Biochemist: The target is an archaeal DUF3368 domain-containing protein: MIVSNSSPLMYLAKLGEIELLKKLFKKVVVPDEVYEEVVLKGKEGGFLDSLIIEKAVKDGWLQVKKVRSDADVLRFAPELDAGEVEVLCLARKIKPRPDLLLIDDASARAIAESFGFSVKGTLYVISMAFRKGLLTKNEAKEHIDKLVLVGFRISQEIYLQLIKELESA

The starting binder is a nanobody, numbered sequentially along its chain: EVQLVESGGGVVQPGGSLRLSCAASGSSSGSLYMYWYRQAAGIERELIATITSEGSTDYVDSVKGRFTISRDNSENTMYLQMNSLRAEDTGLYYCAAIGILRKQVAGYWGQGTLVTVSS

Predicted structure:
């Protein structure tokens, strides 16, 4: 099972690929703050995306859990948004320990790694789906490009590495 | 910074043809991956065609065989030749591009050009 932040959910919904999370990880867990962000704010700004995420919850593979604060996590609160704080607090308490956290923000990823978690982002989900045969090379490339067009930040180094990975398989 | 300006939209009858242009200006415009999107009223923008800097193309099924994307790198211009137009092709057509600026991958959009297919 994995724990996800808001950004990977929102971007995969924008791509129409939220089901990749179910196919790759079977069960995804989010804290209340992440759910409120992607569903409530989504209805205000992107109603279709929020409906897709709500359906995933109704179908039972995306689960929402309440979170208790964690003093060690709170020491990083100035560097984290509320959803990131709750993702880390949840990840440290939930049993069994999550195999992976999905977090896109570079600072939040580094902090999560310092707590000993394996951390990946939206680009990893697309890359893994390609390697597992869930996406063709062209679909994966089109998804990566669409992420940039809708505001996802990718360094030149990471982008070129991903394109090279797609072409060499 | 890259700027994209579309032109060539207009009103045509079903079965007619139209050619859209997208002029790109600014640094790194010659290495852009470029796209045509369209948006019908009340619907999200949808990708319809792509072209790489090397000229490789791809299309969604609904336009294959009817639309042709091309580019002229010496003029920094991308084109969309639209043939056998249908009423469902009506919408705003947007040029989009991806390029590299200051070690970041950046996305750019044009303002859109309107295509109306009606009898």
């Amino acid at each position: 099972m994995i724990v996800s932040n808001s950004s990977p959910l929102m971007y995969l919904a924008k791509l129409g690929e939220i089901e990749l999370l179910k196919k790759l990880f079977k069960k995804v867990v989010v804290p209340d703050e992440v759910y409120e962000e992607v569903v409530l704010k989504g209805k205000e700004g992107g109603f279709l995306d929020s409906l897709i995420i709500e359906k995933a919850v109704k179908d039972g593979w995306l689960q929402v859990k309440k979170v208790r604060s964690d003093a060690d996590v709170l020491r990083f609160a100035p560097e984290l948004d509320a959803g990131e704080v709750e993702v880390l607090c949840l990840a440290r308490k939930i049993k069994p320990r999550p195999d992976l956290l999905l977090i896109d923000d570079a600072s939040a990823r580094a902090i999560a790694e310092s707590f000993g978690f394996s951390v990946k982002g939206t680009l990893y989900v697309i890359s893994m789906a390609f390697r597992k045969g869930l996406l063709t090379k062209n679909e994966a490339k089109e998804h990566i490009d669409k992420l940039v067009l809708v505001g996802f930040r990718i360094s030149q180094e990471i982008y070129l590495q991903l394109i090279k990975e797609l072409e060499s398989a | 910074e890259v700027q994209l300006v579309e032109s060539g939209g207009g009103v045509v009858q079903p079965g007619g043809s139209l050619r859209l242009s997208c002029a790109a200006s600014g640094s790194s415009s010659g290495s852009l991956y470029m796209y045509w999107y369209r948006q019908a009223a009340g619907i999200e923008r949808e990708l319809i065609a792509t072209i790489t800097s090397e000229g490789s193309t791809d299309y969604v099924d609904s336009v294959k065989g009817r639309f042709t994307i091309s580019r002229d790198n010496s003029e920094n211009t991308m084109y969309l030749q639209m043939n056998s137009l249908r009423a469902e092709d009506t919408g705003l057509y947007y040029c989009a591009a991806i390029g590299i600026l200051r070690k970041q991958v950046a996305g750019y959009w044009g303002q859109g050009t309107l295509v109306t297919v009606s009898s």

Structural biologist: Every structure and binding effect here is computed, not measured.

Biochemist: What does the binder mutation A106G, in CDR3, do?

Structural biologist: Computed binding goes down sharply. A106 only grazes the target's V148, yet with glycine the binder has no reliable placement. The extra backbone flexibility may unsettle CDR3. The starting design remains the template, our best so far.

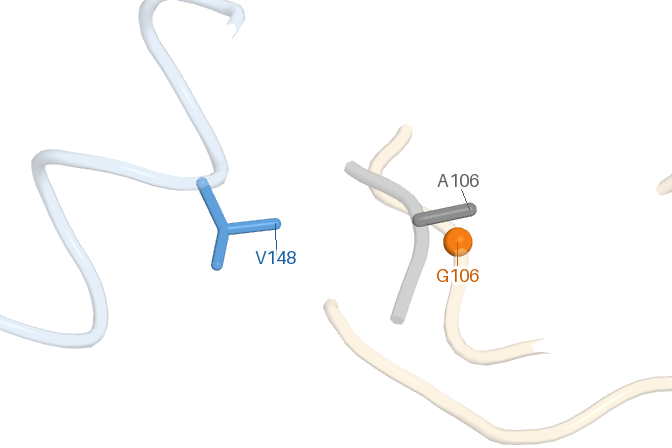
A106G overlaid on the template's pose near target V148, with the old side chain gray, the new one orange and target residues blue. Each close-up shows one of several predicted models, with close polar atoms joined by dashes; the text follows the consensus of the predictions, so the two can differ.

Biochemist: And I98N, also in CDR3?

Structural biologist: It is predicted to weaken binding greatly. I98 rests against D145, V148 and L149 on a target helix, and the variant finds no convincing pose. A polar amide is probably a poor substitute against that largely hydrophobic patch.

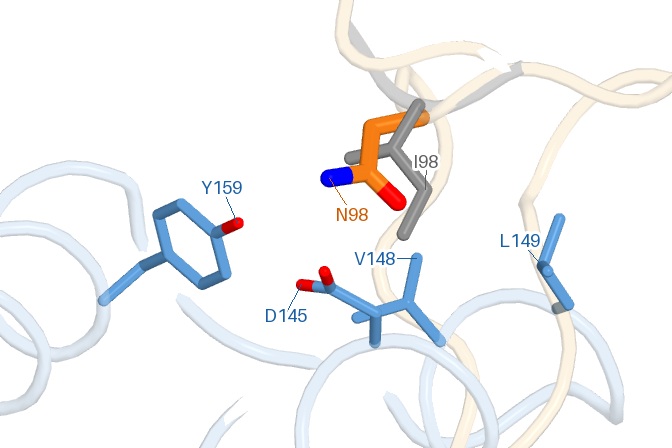
I98N overlaid on the template's pose, with target D145, V148, L149 and Y159.

Biochemist: What about G107R in the same loop?

Structural biologist: Computed binding falls steeply. G107 lightly touches the target's V148 and L149, and the arginine variant cannot be placed with confidence. There may be no room for a side chain so near the helix.

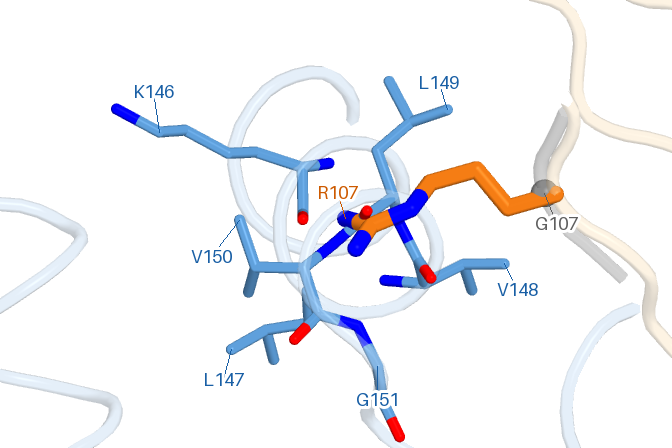
G107R overlaid on the template's pose, with target residues K146 through G151.

Biochemist: How does Y108V, next door, fare?

Structural biologist: Computed binding goes down. Y108 only brushes the target's L149, so direct contact hardly explains why the pose becomes uncertain. The ring might support the binder's own loop.

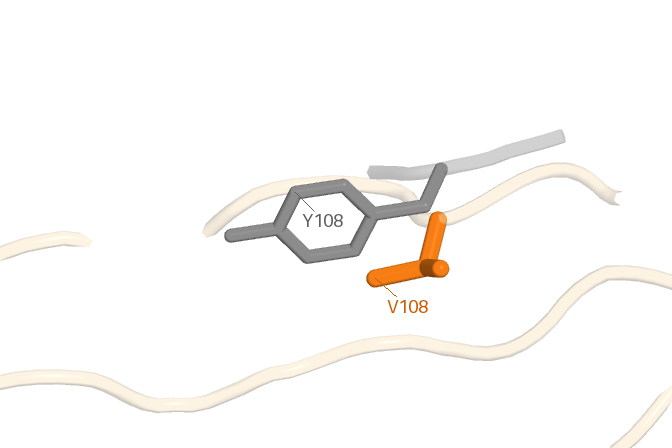
Y108V, with no target residue close enough to be drawn.

Biochemist: What happens with Q104G, in CDR3?

Structural biologist: Predicted binding is about the same, so the template stays. Either residue just skims the target's I154, S155 and Q156. Binder K103 loses its backbone hydrogen bond to target Q156, while binder I100 gains packing against target Y159 and L160, which may compensate.

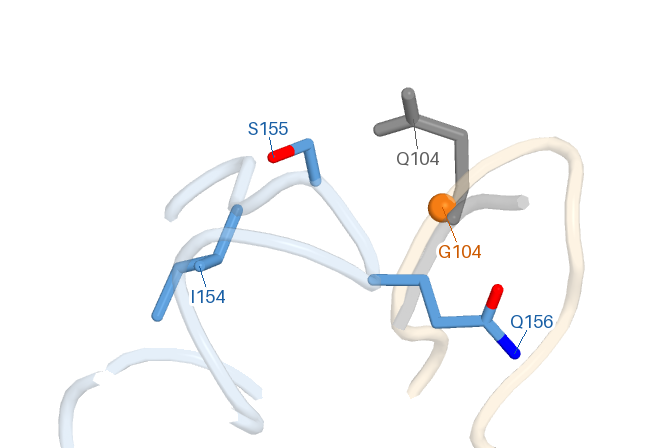
Q104G beside target I154, S155 and Q156.

Biochemist: And G107D?

Structural biologist: It brings a large drop in computed binding, with no dependable pose. Opposite charges have now both fared badly beside the target's V148 and L149, suggesting that this spot tolerates either bulk or charge poorly.

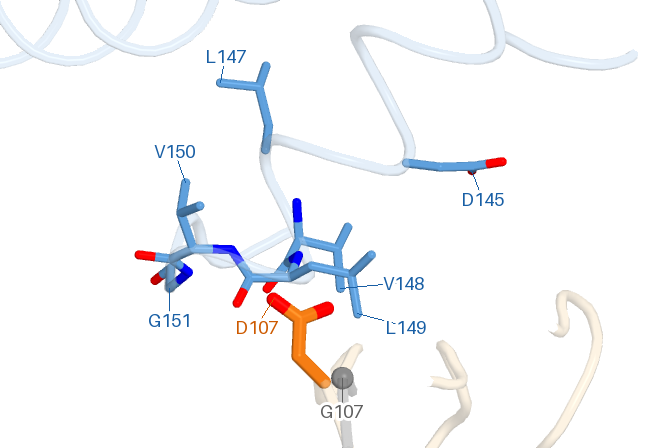
G107D overlaid on the template's pose, with target residues including D145, V148 and L149.

Biochemist: What does A106V do?

Structural biologist: Computed binding goes up, and this becomes the template. Valine, like alanine, only grazes target V148, while binder E44 no longer sits near the like-charged target D49. Given the glycine result, a branched side chain may help by restraining CDR3.

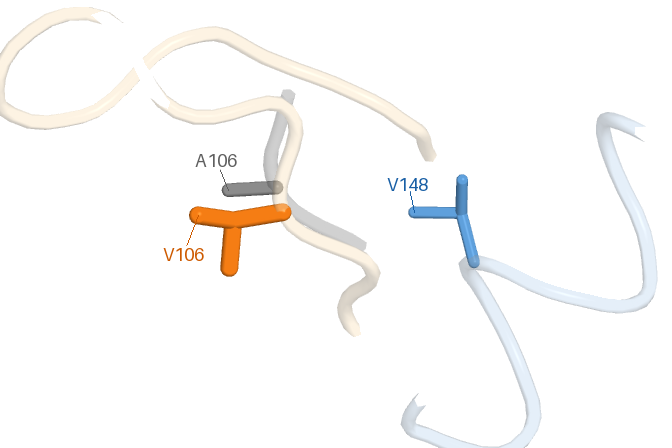
A106V beside target V148.

Biochemist: How about A96D, at the base of CDR3?

Structural biologist: Binding is predicted to weaken severely. The alanine methyl nestles against target L149, and with aspartate no clear pose emerges. Burying a charge against leucine would probably be costly.

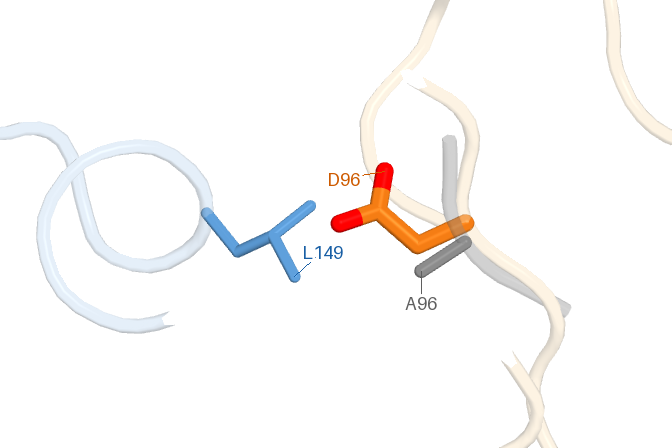
A96D overlaid on the template's pose, with target L149.

Biochemist: And G107D on the template carrying V106?

Structural biologist: Again computed binding goes far down, and the placement is unreliable. Valine next door does not relieve the apparent need for glycine beside target V148 and L149.

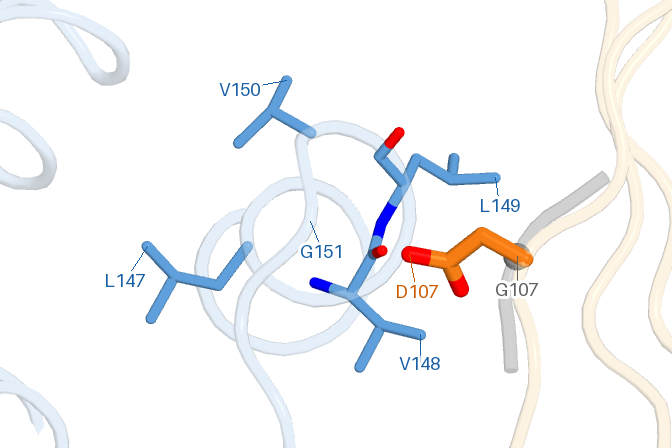
G107D overlaid on the template's pose, with target residues L147 through G151.

Biochemist: What comes of S31I, in CDR1?

Structural biologist: It is predicted to strengthen binding and joins the template. Neither residue keeps steady contact with the target, so the effect looks indirect. Binder Y33 gains packing against target K141, and binder Q104 against target S155, while binder Y35 loses its packing against target D145.

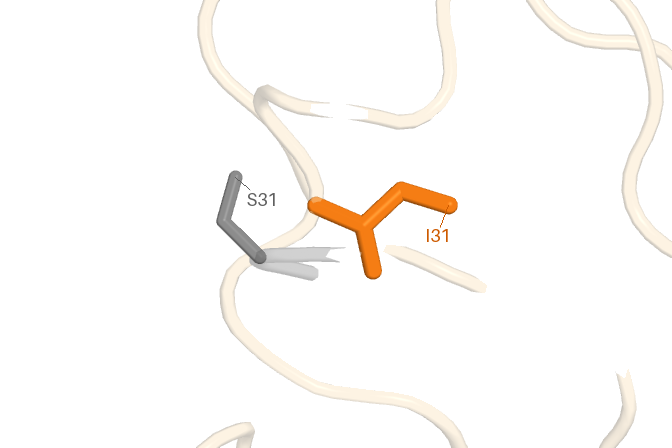
S31I, with no target residue close enough to be drawn.

Biochemist: And A97W, in CDR3?

Structural biologist: Computed binding declines. Despite its size, tryptophan only brushes target L149, as alanine does. Binder L32 and Y35 gain packing against target Y159 and D145 respectively, but binder Q104 loses its hold on target S155. The ring may shift the loops without adding useful contact itself.

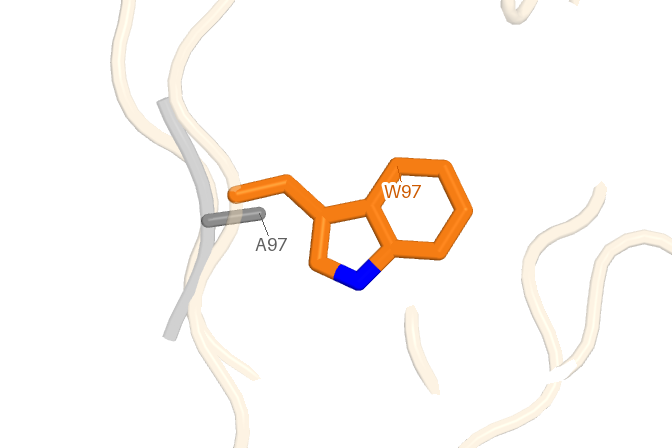
A97W, with no target residue close enough to be drawn.

Biochemist: What does Q104G do on the present template?

Structural biologist: This time computed binding drops sharply. Here Q104 lies against target S155, and glycine gives that up, along with the backbone hydrogen bond between binder K103 and target Q156. New packing by binder Y33, Y35 and I100 does not make up for it. That hydrogen bond also disappears in the earlier Q104G round, so the lost S155 contact may explain the difference.

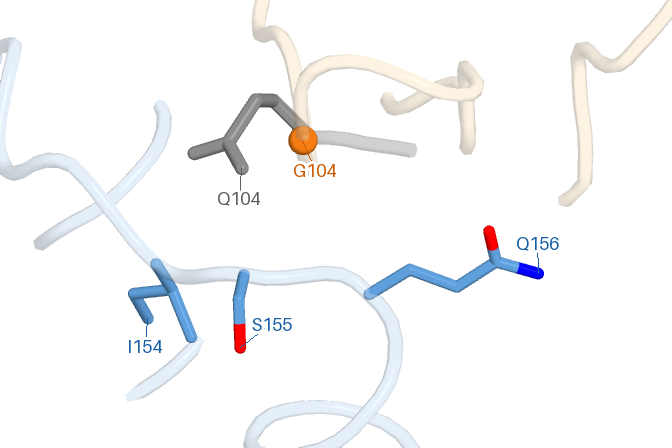
Q104G with target I154, S155 and Q156.

Biochemist: How does Y33T, in CDR1, turn out?

Structural biologist: Computed binding rises, giving a new template. Y33 hydrogen-bonds to and leans on target K141, whereas threonine scarcely reaches K141 or D145. Meanwhile binder Y35 shifts its packing from target L149 to D145, and binder Y37 gains target K146. The smaller residue may let its neighbors settle better against the helix.

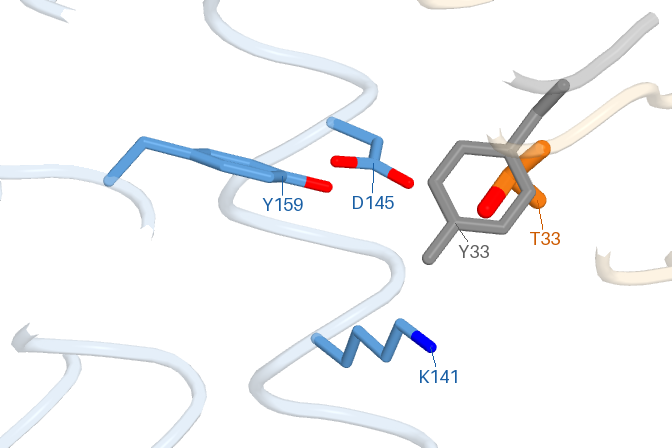
Y33T with target K141, D145 and Y159.

Biochemist: And A96L?

Structural biologist: Predicted binding is much weaker. Leucine still meets target L149, but in the binder's framework Y37 loses target K146 and L149, and E44 loses target L48. Taken with A96D, this suggests the position needs to be small as well as nonpolar.

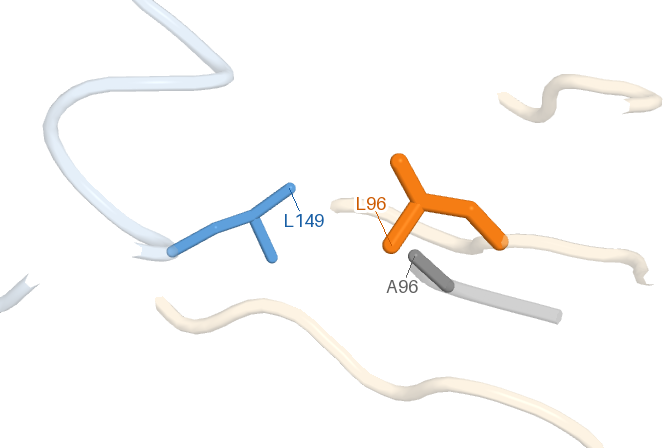
A96L beside target L149.

Biochemist: What about Q104R?

Structural biologist: Computed binding is essentially unchanged, and the template keeps glutamine. Q104 now only skims target I154, S155 and Q156, so there may be little to lose. Arginine comes near the like-charged target R153 without an evident net cost.

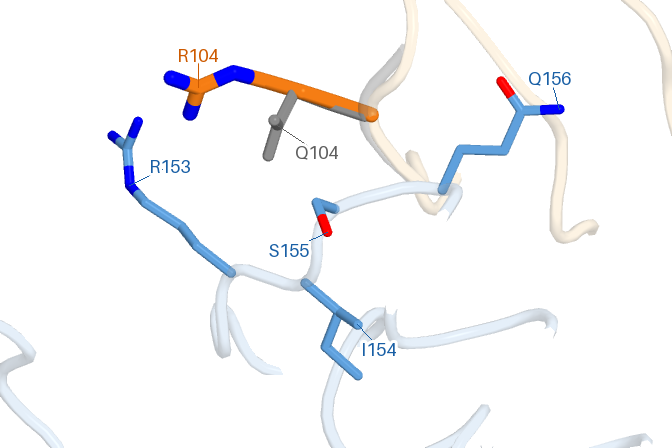
Q104R with target R153, I154, S155 and Q156.

Biochemist: What does Y35R do in CDR1?

Structural biologist: It is predicted to weaken binding. Y35 hydrogen-bonds to and rests on target D145. Arginine forms salt bridges with target E142 and D145 and lies against D145 and L149, and binder D58 is no longer close to the like-charged E142. That looks attractive, but binder Y37 loses target K146. This loss, or the cost of stripping water from the charges, may outweigh the gains.

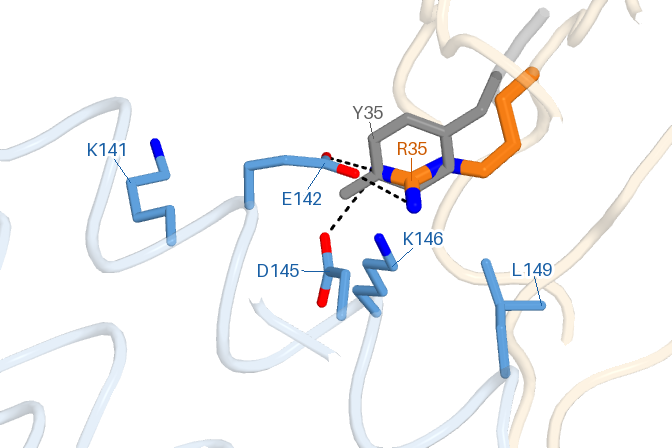
Y35R with target K141, E142, D145, K146 and L149.

Biochemist: And I100R, in CDR3?

Structural biologist: Computed binding goes down a long way. Both side chains lie against target Q156. Binder Y35, I98 and V105 gain packing, while binder Y37 again loses target K146. These contacts do not readily explain so large a drop.

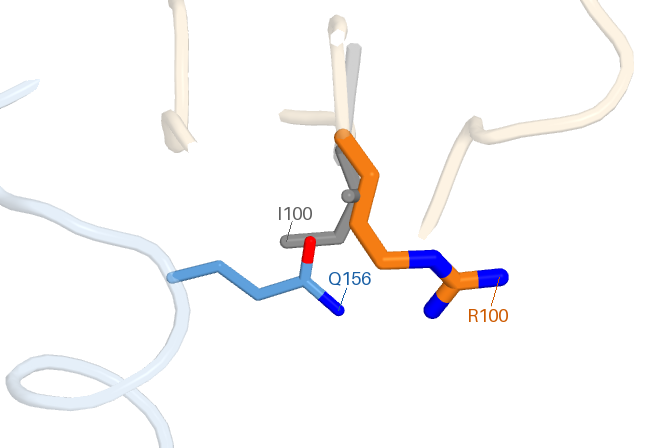
I100R beside target Q156.

Biochemist: Which design comes out best overall?

Structural biologist: The one carrying S31I+Y33T+A106V. Its computed binding is far above the starting design's, and its predicted interface is moderately confident. Its sequence is: EVQLVESGGGVVQPGGSLRLSCAASGSSSGILTMYWYRQAAGIERELIATITSEGSTDYVDSVKGRFTISRDNSENTMYLQMNSLRAEDTGLYYCAAIGILRKQVVGYWGQGTLVTVSS

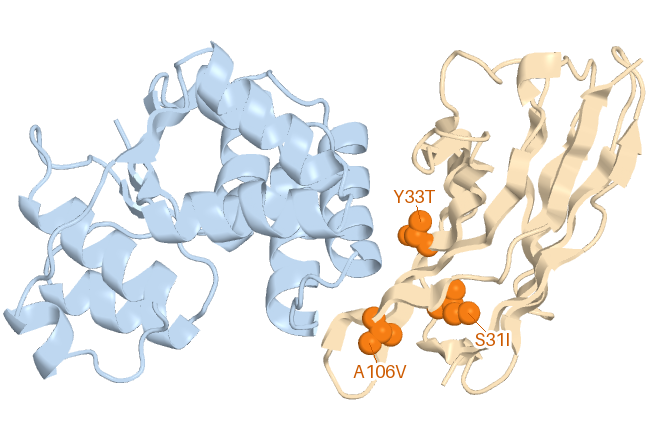
The whole final complex, with the target pale blue, the binder pale orange and the side chains of S31I+Y33T+A106V as orange spheres.

Biochemist: So what does this target want from a binder?

Structural biologist: The predictions favor hydrophobic cover for the target helix around V148 and L149, supplied by a small A96, an aliphatic I98 and the framework aromatics Y37 and W109. Binder Y35 hydrogen-bonds to target D145, and binder W109 to the backbone of target L149. Alongside, binder K103 and V105 make backbone hydrogen bonds with target Q156 and I154 respectively, and the V105 side chain fits against target V148, I154 and Y159.

They also favor binder residues that make little direct contact: isoleucine at 31, threonine at 33, valine at 106, glycine at 107 and tyrosine at 108. They argue against bulk at 96 or 97, charge at 96 or 107, a polar residue at 98, arginine at 35 or 100, and glycine at 106 or, depending on the template, at 104.